Variants of a nanobody against an ABC transporter domain-containing protein

The nanobody covered a patch of its target, a bacterial ABC transporter domain-containing protein, made up of a loop rich in aromatic residues, the helix that follows it, and parts of neighbouring segments. All structures were generated computationally, and the effects on binding were predicted from them rather than measured.

Target sequence: MIEVNDLHKSFGKVKVLNGIHLEYHPGKIYGLVGENGAGKTTLFNCIMGIYDYTGSITKSKTLKTGYLSASSFFYSQITGLEHLEFCMKAKGLPVNTPTIQHLNEIFQLPLDRYAAEYSTGMKKKLGFMALLLQDNDVFILDEPFNGVDLKGCILMKRLIRQLKAKEKTVIISSHLIASLREICDIIHYLNEGVIYKEYHEETTEEIEEDILCNTKS

Starting nanobody sequence: QVQLVESGGGLVQAGGSLRLSCAASGFTFRIGVTGWYRQAPGKQRELVAAIASNGFIFYADFVKGRFTISRGNAKNTVYLQMNSLSVEDTAVYYCATARNAQSFFRPHGYWGQGTQVTVSS

Predicted starting complex, target first:
């Protein structure tokens, strides 16, 4: 479980998070929707311990959290395989080539090629594969579907449902409510630095209407 | 306040050596990966070498045993010993850190100001 209480974050005089209250529990898939610049990535960076903040974020010190950034850019001449191996070895995990190859039967990435040469969607698949190969309890996925082809999105959603079935916690941001509604148990709308509302059973259309009629844009 | 300061760049003849240093301070989280990128004029930044907090090291293929990344003892300092330098190694060399490997290989991380390495023929 991750518990966020009265979380505030500013950059100079710009207030980005203005009192966030959230709980993330095992065995659930959470959606985070909001406009670009609404603070989704800032919230994730606070939870990951990258940004300082006021308020509190409480989680077990044994809780392992993986983060897939919204950026899919790679700088380097590192192959897909080398990237996966480094991600595992940097966490002290053994590299099991048959396991990597088996997982790649799903994603079909050219692991012997430089990751910088991958398409945007291929880079996101590689990043997701790295999180699946690591021993994570919580998966924070920032815009994971953006730039991914239809087949890739279908496969990623299937795997995310499997993570839920294994009692993992999955947190997904997207600007597309329909994508989140399809797979998320709970959707949070982040607006003006606060969680405006929590949606459970509402349809995509109901959520969109609520946002348009009851919030500032 | 997070700070990364590179030093040790300069002009060197082909076949020569340089030792780059990176001093890290002000981080509020445990650094999981530190390493070096370089950027030649008109090219994208590219990975040179990385060292994880547990000591695991990665070198880009073009290094070919010529460079060695290491960590200083109690100094929060990472070094890049560069030997057998060629004109193709001319670039600005950047120290970078990240909490984990995925963040280190992506454009988000913490960067120094860079140090110029120029290799003359």
């Amino acid at each position: 479980m991750i518990e966020v209480n009265d979380l505030h974050k500013s950059f100079g005089k710009v207030k980005v998070l203005n009192g966030i209250h959230l709980e993330y529990h095992p065995g659930k898939i959470y959606g985070l929707v909001g406009e670009n610049g609404a603070g989704k990535t800032t919230l994730f960076n606070c939870i990951m311990g990258i940004y300082d903040y006021t308020g509190s974020i409480t989680k077990s010190k044994t809780l392992k959290t993986g983060y897939l950034s919204a950026s899919s850019f790679f700088y380097s001449q590192i192959t897909g395989l080398e990237h996966l191996e480094f991600c595992m070895k940097a966490k002290g995990l053994p590299v099991n080539t048959p396991t990597i190859q088996h997982l790649n039967e799903i994603f079909q990435l050219p692991l012997d090629r430089y990751a910088a040469e991958y398409s945007t969607g291929m880079k996101k698949k590689l990043g997701f594969m790295a999180l699946l190969l690591q021993d994570n309890d919580v998966f924070i996925l920032d815009e994971p579907f953006n730039g991914v082809d239809l087949k890739g999105c279908i496969l990623m959603k299937r795997l995310i449902r499997q993570l839920k079935a294994k009692e993992k916690t999955v947190i997904i941001s997207s600007h597309l409510i329909a994508s989140l509604r399809e797979i998320c148990d709970i959707i949070h709308y982040l607006n003006e630095g606060v969680i405006y509302k929590e949606y459970h059973e509402e349809t995509t259309e109901e959520i969109e209407e609520d946002i348009l009629c009851n919030t500032k844009s | 306040q997070v700070q990364l300061v590179e030093s040790g760049g300069g002009l060197v003849q082909a076949g020569g050596s340089l030792r780059l240093s990176c001093a890290a301070s002000g981080f509020t989280f445990r650094i999981g990966v530190t390493g070096w990128y370089r950027q030649a004029p008109g090219k994208q930044r590219e990975l040179v070498a990385a060292i994880a907090s547990n000591g695991f090291i990665f070198y880009a293929d073009f290094v070919k045993g010529r460079f060695t990344i290491s960590r200083g003892n109690a100094k929060n300092t990472v070094y890049l010993q560069m030997n057998s330098l060629s004109v193709e190694d001319t670039a600005v060399y950047y120290c970078a850190t990240a909490r984990n490997a995925q963040s280190f290989f992506r454009p988000h991380g913490y960067w120094g100001q860079g140090t110029q390495v120029t290799v003359s023929s």

Residues are numbered sequentially along each chain, not by an antibody convention. At the start, the binder's CDR2 lay against the target helix carrying F86, K89 and A90. CDR3 reached both that helix and the target loop from S71 to I78, while framework residues Y37, R45 and W111 gathered around target Y75. Each step was made on the running best, initially the starting design.

Step 1 was T28Y/F105E. Binder T28 had no lasting contact with the target, whereas F105 sat among target F74, I78, H83 and F86. Against the running best, predicted binding was far weaker. The variant could not be placed reliably on the target. Putting a carboxylate into a largely hydrophobic pocket was a likely cause, although the two changes were not separated.

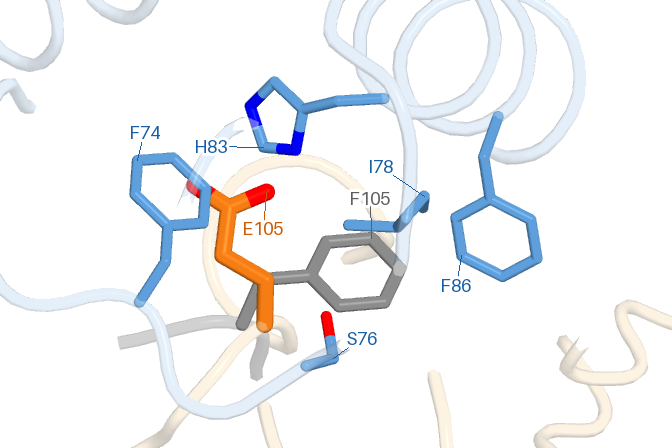
F105E laid onto the earlier design's pose, with the old side chain in gray, the new one in orange and target F74, I78, H83 and F86 in blue. Throughout, dashed lines are the polar contacts of just the one model drawn; the text goes by what most predictions agree on, which may be fewer bonds.

Step 2, F105I/P107D, replaced the same phenylalanine and a proline that rested on target F73 and Y75. With these changes in place, the target was predicted to be engaged less well than by the running best. I105 still touched target F74, I78 and F86 but not H83. D107 kept the proline's contacts and added hydrogen bonds to target S71 and the F73 backbone. The smaller, branched isoleucine may have filled the pocket less completely, and losing proline may have loosened CDR3.

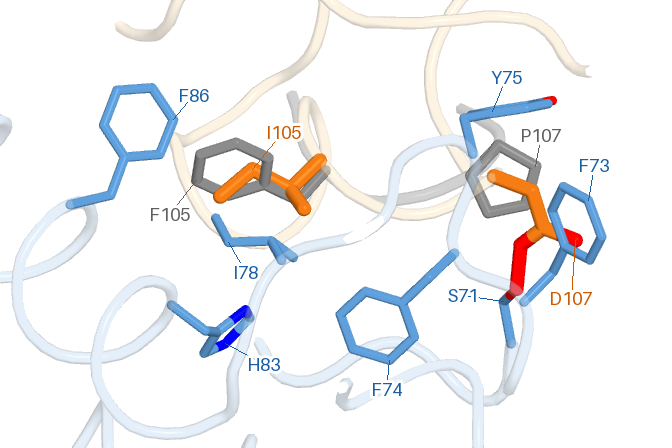
F105I/P107D with target S71, F73, F74, Y75, I78, H83 and F86.

Step 3, F105R/R106A, altered the pocket residue along with binder R106, which hydrogen-bonded to the backbone of target S71 and lay against F74. Swapped into the running best, the pair severely impaired predicted binding. No dependable complex emerged. Burial of a positive charge, loss of the original arginine's contacts, or both could have been responsible.

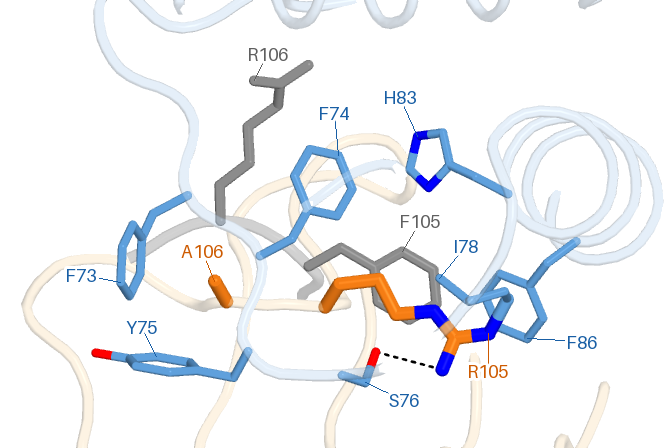
F105R/R106A with target F73, F74, Y75, I78, H83 and F86.

Step 4 was A52K/R106Y. Binder A52 in CDR2 touched target A90, and R106 held its contacts with target S71 and F74. All told, the variant was predicted to bind much more weakly. Its position on the target was uncertain. Lysine may have been too long for the space beside the helix, and tyrosine probably could not reproduce arginine's hydrogen bonding.

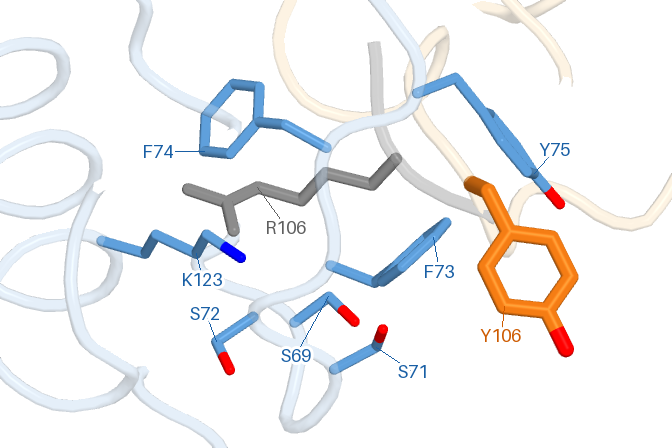
R106Y laid onto the earlier design's pose, near target S71, F73, F74 and K123.

Step 5, F56Q/F105M, exchanged two binder rings, one lying on target F86 and K89 and the other in the pocket lined by F74, I78, H83 and F86. Relative to the running best, computed binding was far weaker. There was no trustworthy pose to inspect. Both rings had bordered target F86, and flexible replacements plausibly offered it less surface to pack against.

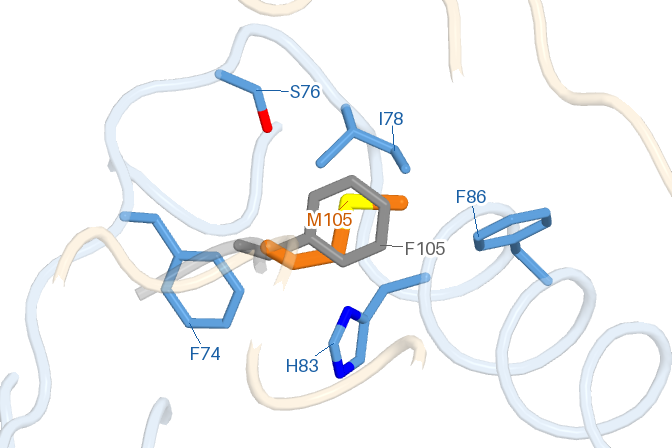
F105M with target F74, S76, I78, H83 and F86.

Step 6 was F56Y/S103L. Binder F56 lay on target F86 and K89, while S103 in CDR3 had no steady partner. With this pair in place, the modelled engagement of the target was far better, and the variant became the running best. Y56 preserved the ring's contacts, L103 reached Y67 on a target strand, and binder A52 now also touched target F86. Extra hydrophobic burial by leucine was an attractive explanation, though a contribution from tyrosine could not be excluded.

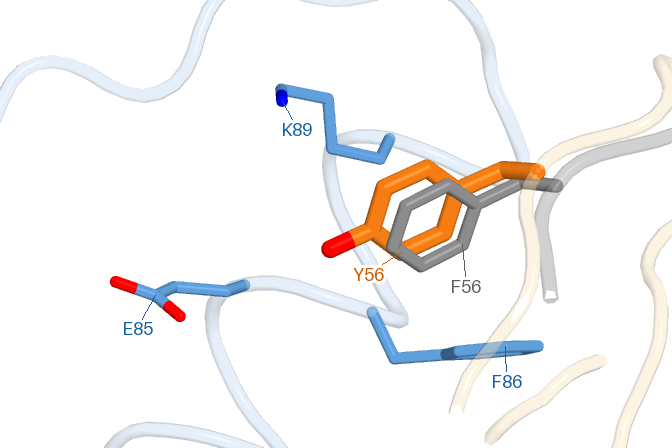
F56Y beside target E85, F86 and K89.

Step 7 was F58H/P107Y. Binder F58 contacted target I78, E82 and F86, and P107 in this design rested on target F73. Introduced into the running best, the changes boosted predicted binding, and both were carried forward. H58 kept the same neighbours and added a hydrogen bond to the backbone of target Q77, while Y107 lay against target Y75. In the binder framework, L47 met target Q77, and D61 hydrogen-bonded to target Q77 and Y114. Histidine may have suited this partly polar edge by combining a flat ring with hydrogen bonding, but its effect was not isolated.

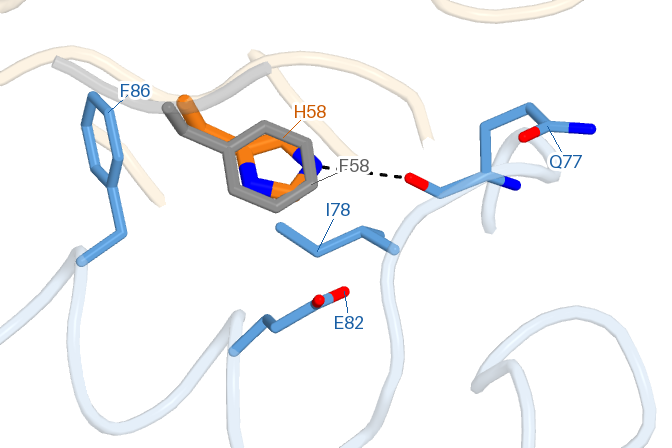
F58H with target Q77, I78, E82 and F86.

Step 8 was Q102S/R106F. Binder Q102 sat against target G127 and hydrogen-bonded to its backbone. R106 by now bonded to the backbones of target S71 and K123 as well as touching F74. Overall, the variant was expected to bind far more weakly than the running best. S102 only grazed the target, and F106 lay against target F74, H83 and K123 without the arginine's hydrogen bonds. Nonpolar contact apparently did not make up for the polar links lost at the two positions.

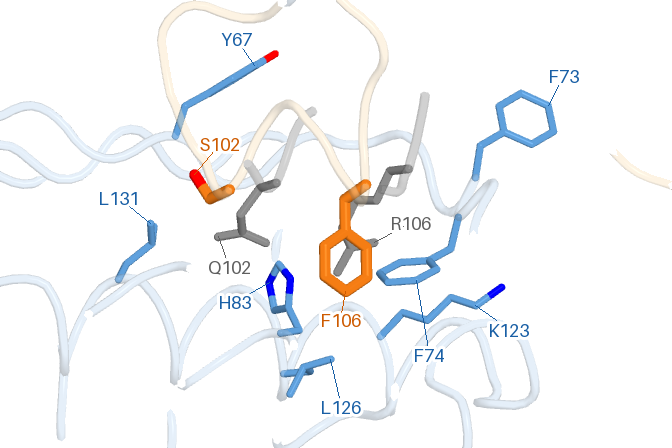
Q102S/R106F with target Y67, F74, H83, K123 and L131.

Step 9, N54L/R106F, paired the same arginine replacement with a change at binder N54, which touched target A90 and hydrogen-bonded to the backbones of K89 and A90. Compared with the running best, predicted binding was far weaker. L54 touched target K91 instead. F106 contacted target F74 and K123 and bonded to S71 through its own main chain, while binder Y37 and R45 left target Y75. Neither new side chain could donate a hydrogen bond, which probably left target backbone groups without their former partners.

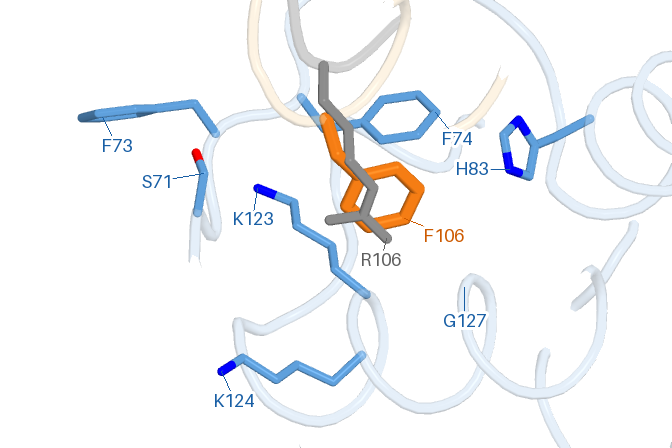
R106F with target S71, F73, F74, H83 and K123.

Step 10 was F29I/Q102R. Binder F29 in CDR1 leaned on target I50, and Q102 was bonded to the backbone of target G127. With both changes present, the target was predicted to be engaged far worse than by the running best. No reliable binding arrangement was found. A long, charged arginine may not have fitted where glutamine approached the helix closely, although the loss of the CDR1 ring could also have mattered.

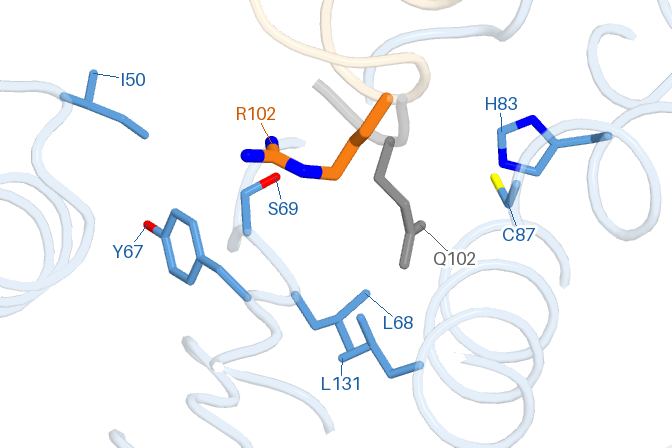
Q102R with target Y67, L68, S69, H83, C87 and L131.

Step 11 was A101P/R106G. Binder A101 nestled against target F86 and C87, and R106 bridged target S71 and K123. Placed in the running best, these changes impaired computed binding. P101 touched target F86, A90 and K91, while G106 made only glancing contact with the aromatic loop. Binder Q102 also moved from target G127 to L131 and Q134. The loss probably reflected the missing arginine bonds, a reshaped CDR3, or both.

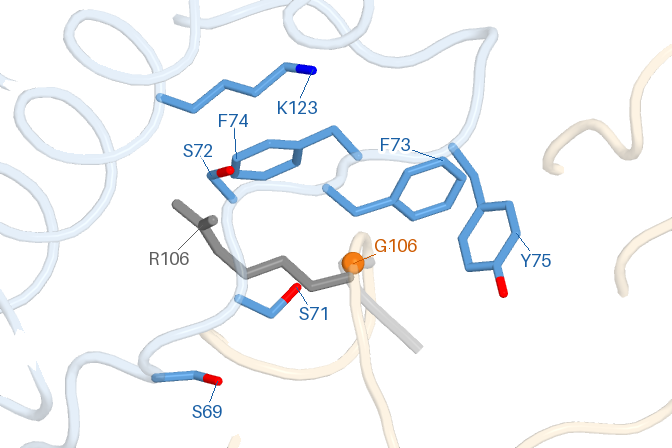
R106G near target S71, F73, F74, Y75 and K123.

Step 12 was R99A/Y107G. Binder R99 hydrogen-bonded to the backbone of target M48 and touched I50, and Y107 lay on target Y75. Taken together, the changes gave a variant predicted to bind more strongly, and it became the running best. A99 still touched target I50, G107 scarcely reached Y75, and binder L47 gained a main-chain hydrogen bond with the backbone of target S76. The contacts did not readily explain the gain. Smaller side chains may have let the binder settle more comfortably against the loop.

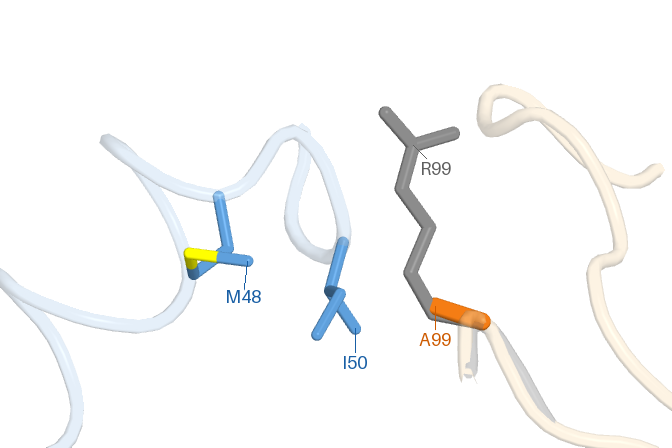
R99A beside target M48 and I50.

Step 13, F29I/N54F, changed the binder ring on target I50 and the asparagine bonded to the backbones of target K89 and A90. Set against the running best, modelled binding was weaker. I29 had no persistent contact. F54 spread over target A90, K91 and G92 without hydrogen bonding, and the link from binder L47 to target S76 disappeared. Binder S53 picked up a bond to the A90 backbone, but this seemingly did not offset the losses.

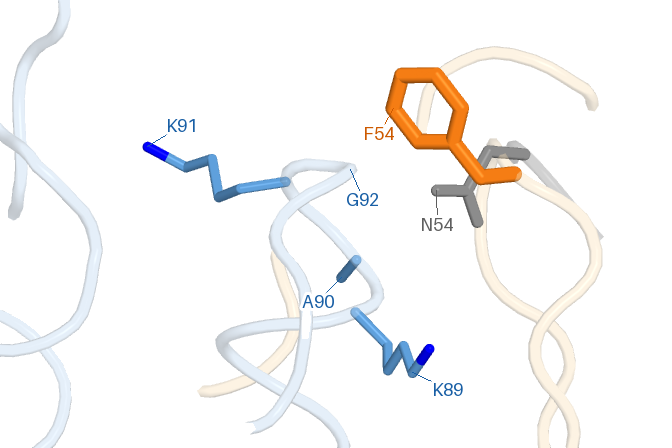
N54F with target K89, A90, K91 and G92.

Step 14, T28Y/Y110V, altered two binder residues that only brushed target I50. With these in place, the target was predicted to be engaged about as well as by the running best, which was retained. Neither new residue made steady contact, and binder F29 came away from target I50. This suggested that the rim of the site contributed little, and made F105E the likelier cause of the result in step 1.

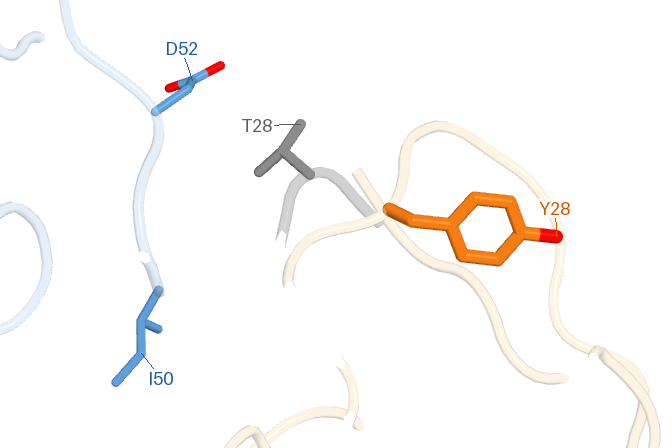
T28Y near target I50 and D52.

Step 15 was F29K/A50F. Binder F29 touched target I50, and binder A50 in CDR2 touched target F86. Swapped into the running best, the pair greatly reduced predicted binding. K29 found no stable partner. F50 still met target F86, but binder V33 lost its contact with that residue, and binder L47 parted from target S76 and Q77. The larger side chain at position 50 may have wedged the surfaces apart, though the lysine's share was unknown.

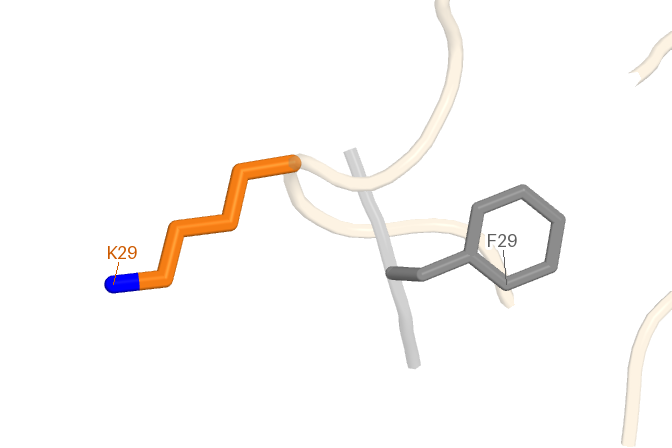
F29K with the old binder laid onto the new pose and no target residue close enough to be drawn.

Step 16 was A52F/R106T. Binder A52 fitted against target F86 and A90, while R106 bonded to the backbones of target S71 and K123 and lay along F73 and F74. All told, the variant was predicted to bind far more weakly than the running best. It could not be positioned with confidence. As in step 4, crowding at position 52 and loss of the arginine's reach were both plausible causes.

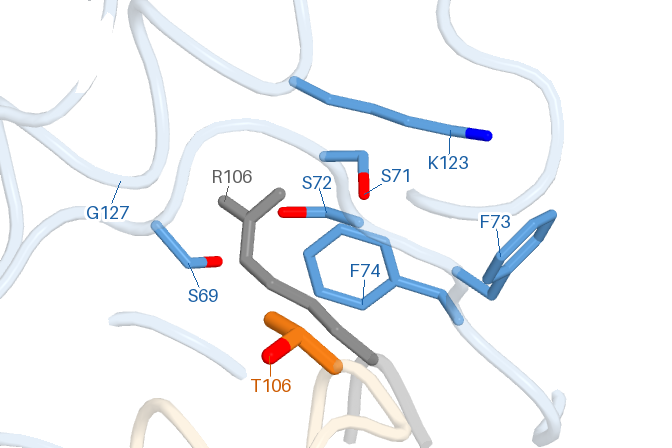
R106T with target S71, F73, F74, K123 and G127.

The best design overall was the one from step 12, which differed from the start by F56Y/F58H/R99A/S103L/P107G. It was predicted to bind far better than the starting design, and its interface was modelled with confidence.

Final nanobody sequence: QVQLVESGGGLVQAGGSLRLSCAASGFTFRIGVTGWYRQAPGKQRELVAAIASNGYIHYADFVKGRFTISRGNAKNTVYLQMNSLSVEDTAVYYCATAANAQLFFRGHGYWGQGTQVTVSS

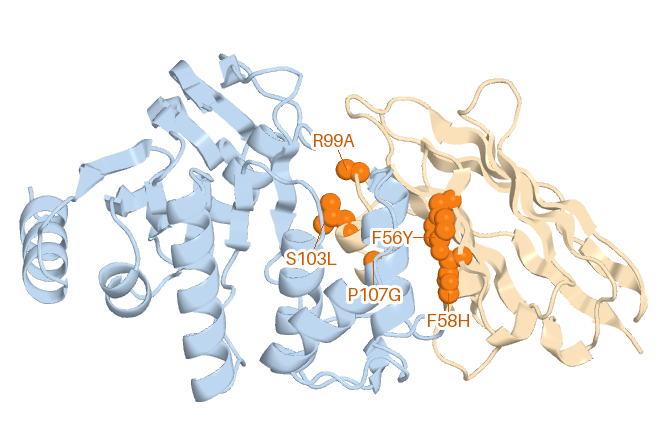
The whole final complex, with the target in pale blue, the binder in pale orange and the side chains that differ from the start as orange spheres.

The predictions favored a binder that enclosed target F86 and filled the adjoining hydrophobic pocket, although every change came paired and the preferences at single positions remain inferences. On the binder, this meant phenylalanine at 105, aromatic rings at 56 and 58, and small residues at 50, 52 and 101, where the target helix came close. The best combination had tyrosine at 56, a hydrogen-bonding histidine at 58 and a leucine at 103 reaching target Y67, with the framework lying along target Y75 to Q77.

Around that core, the predictions favored side chains able to hydrogen-bond to the target backbone: binder N54 to K89 and A90, Q102 to G127, and R106 to S71 and K123. Small residues served well at binder positions 99 and 107, while 28 and 110 appeared tolerant. The changes to avoid, on this evidence, were charged or non-aromatic residues at 105, bulk at 50 or 52, and replacement of the hydrogen-bonding side chains at 54, 102 and 106.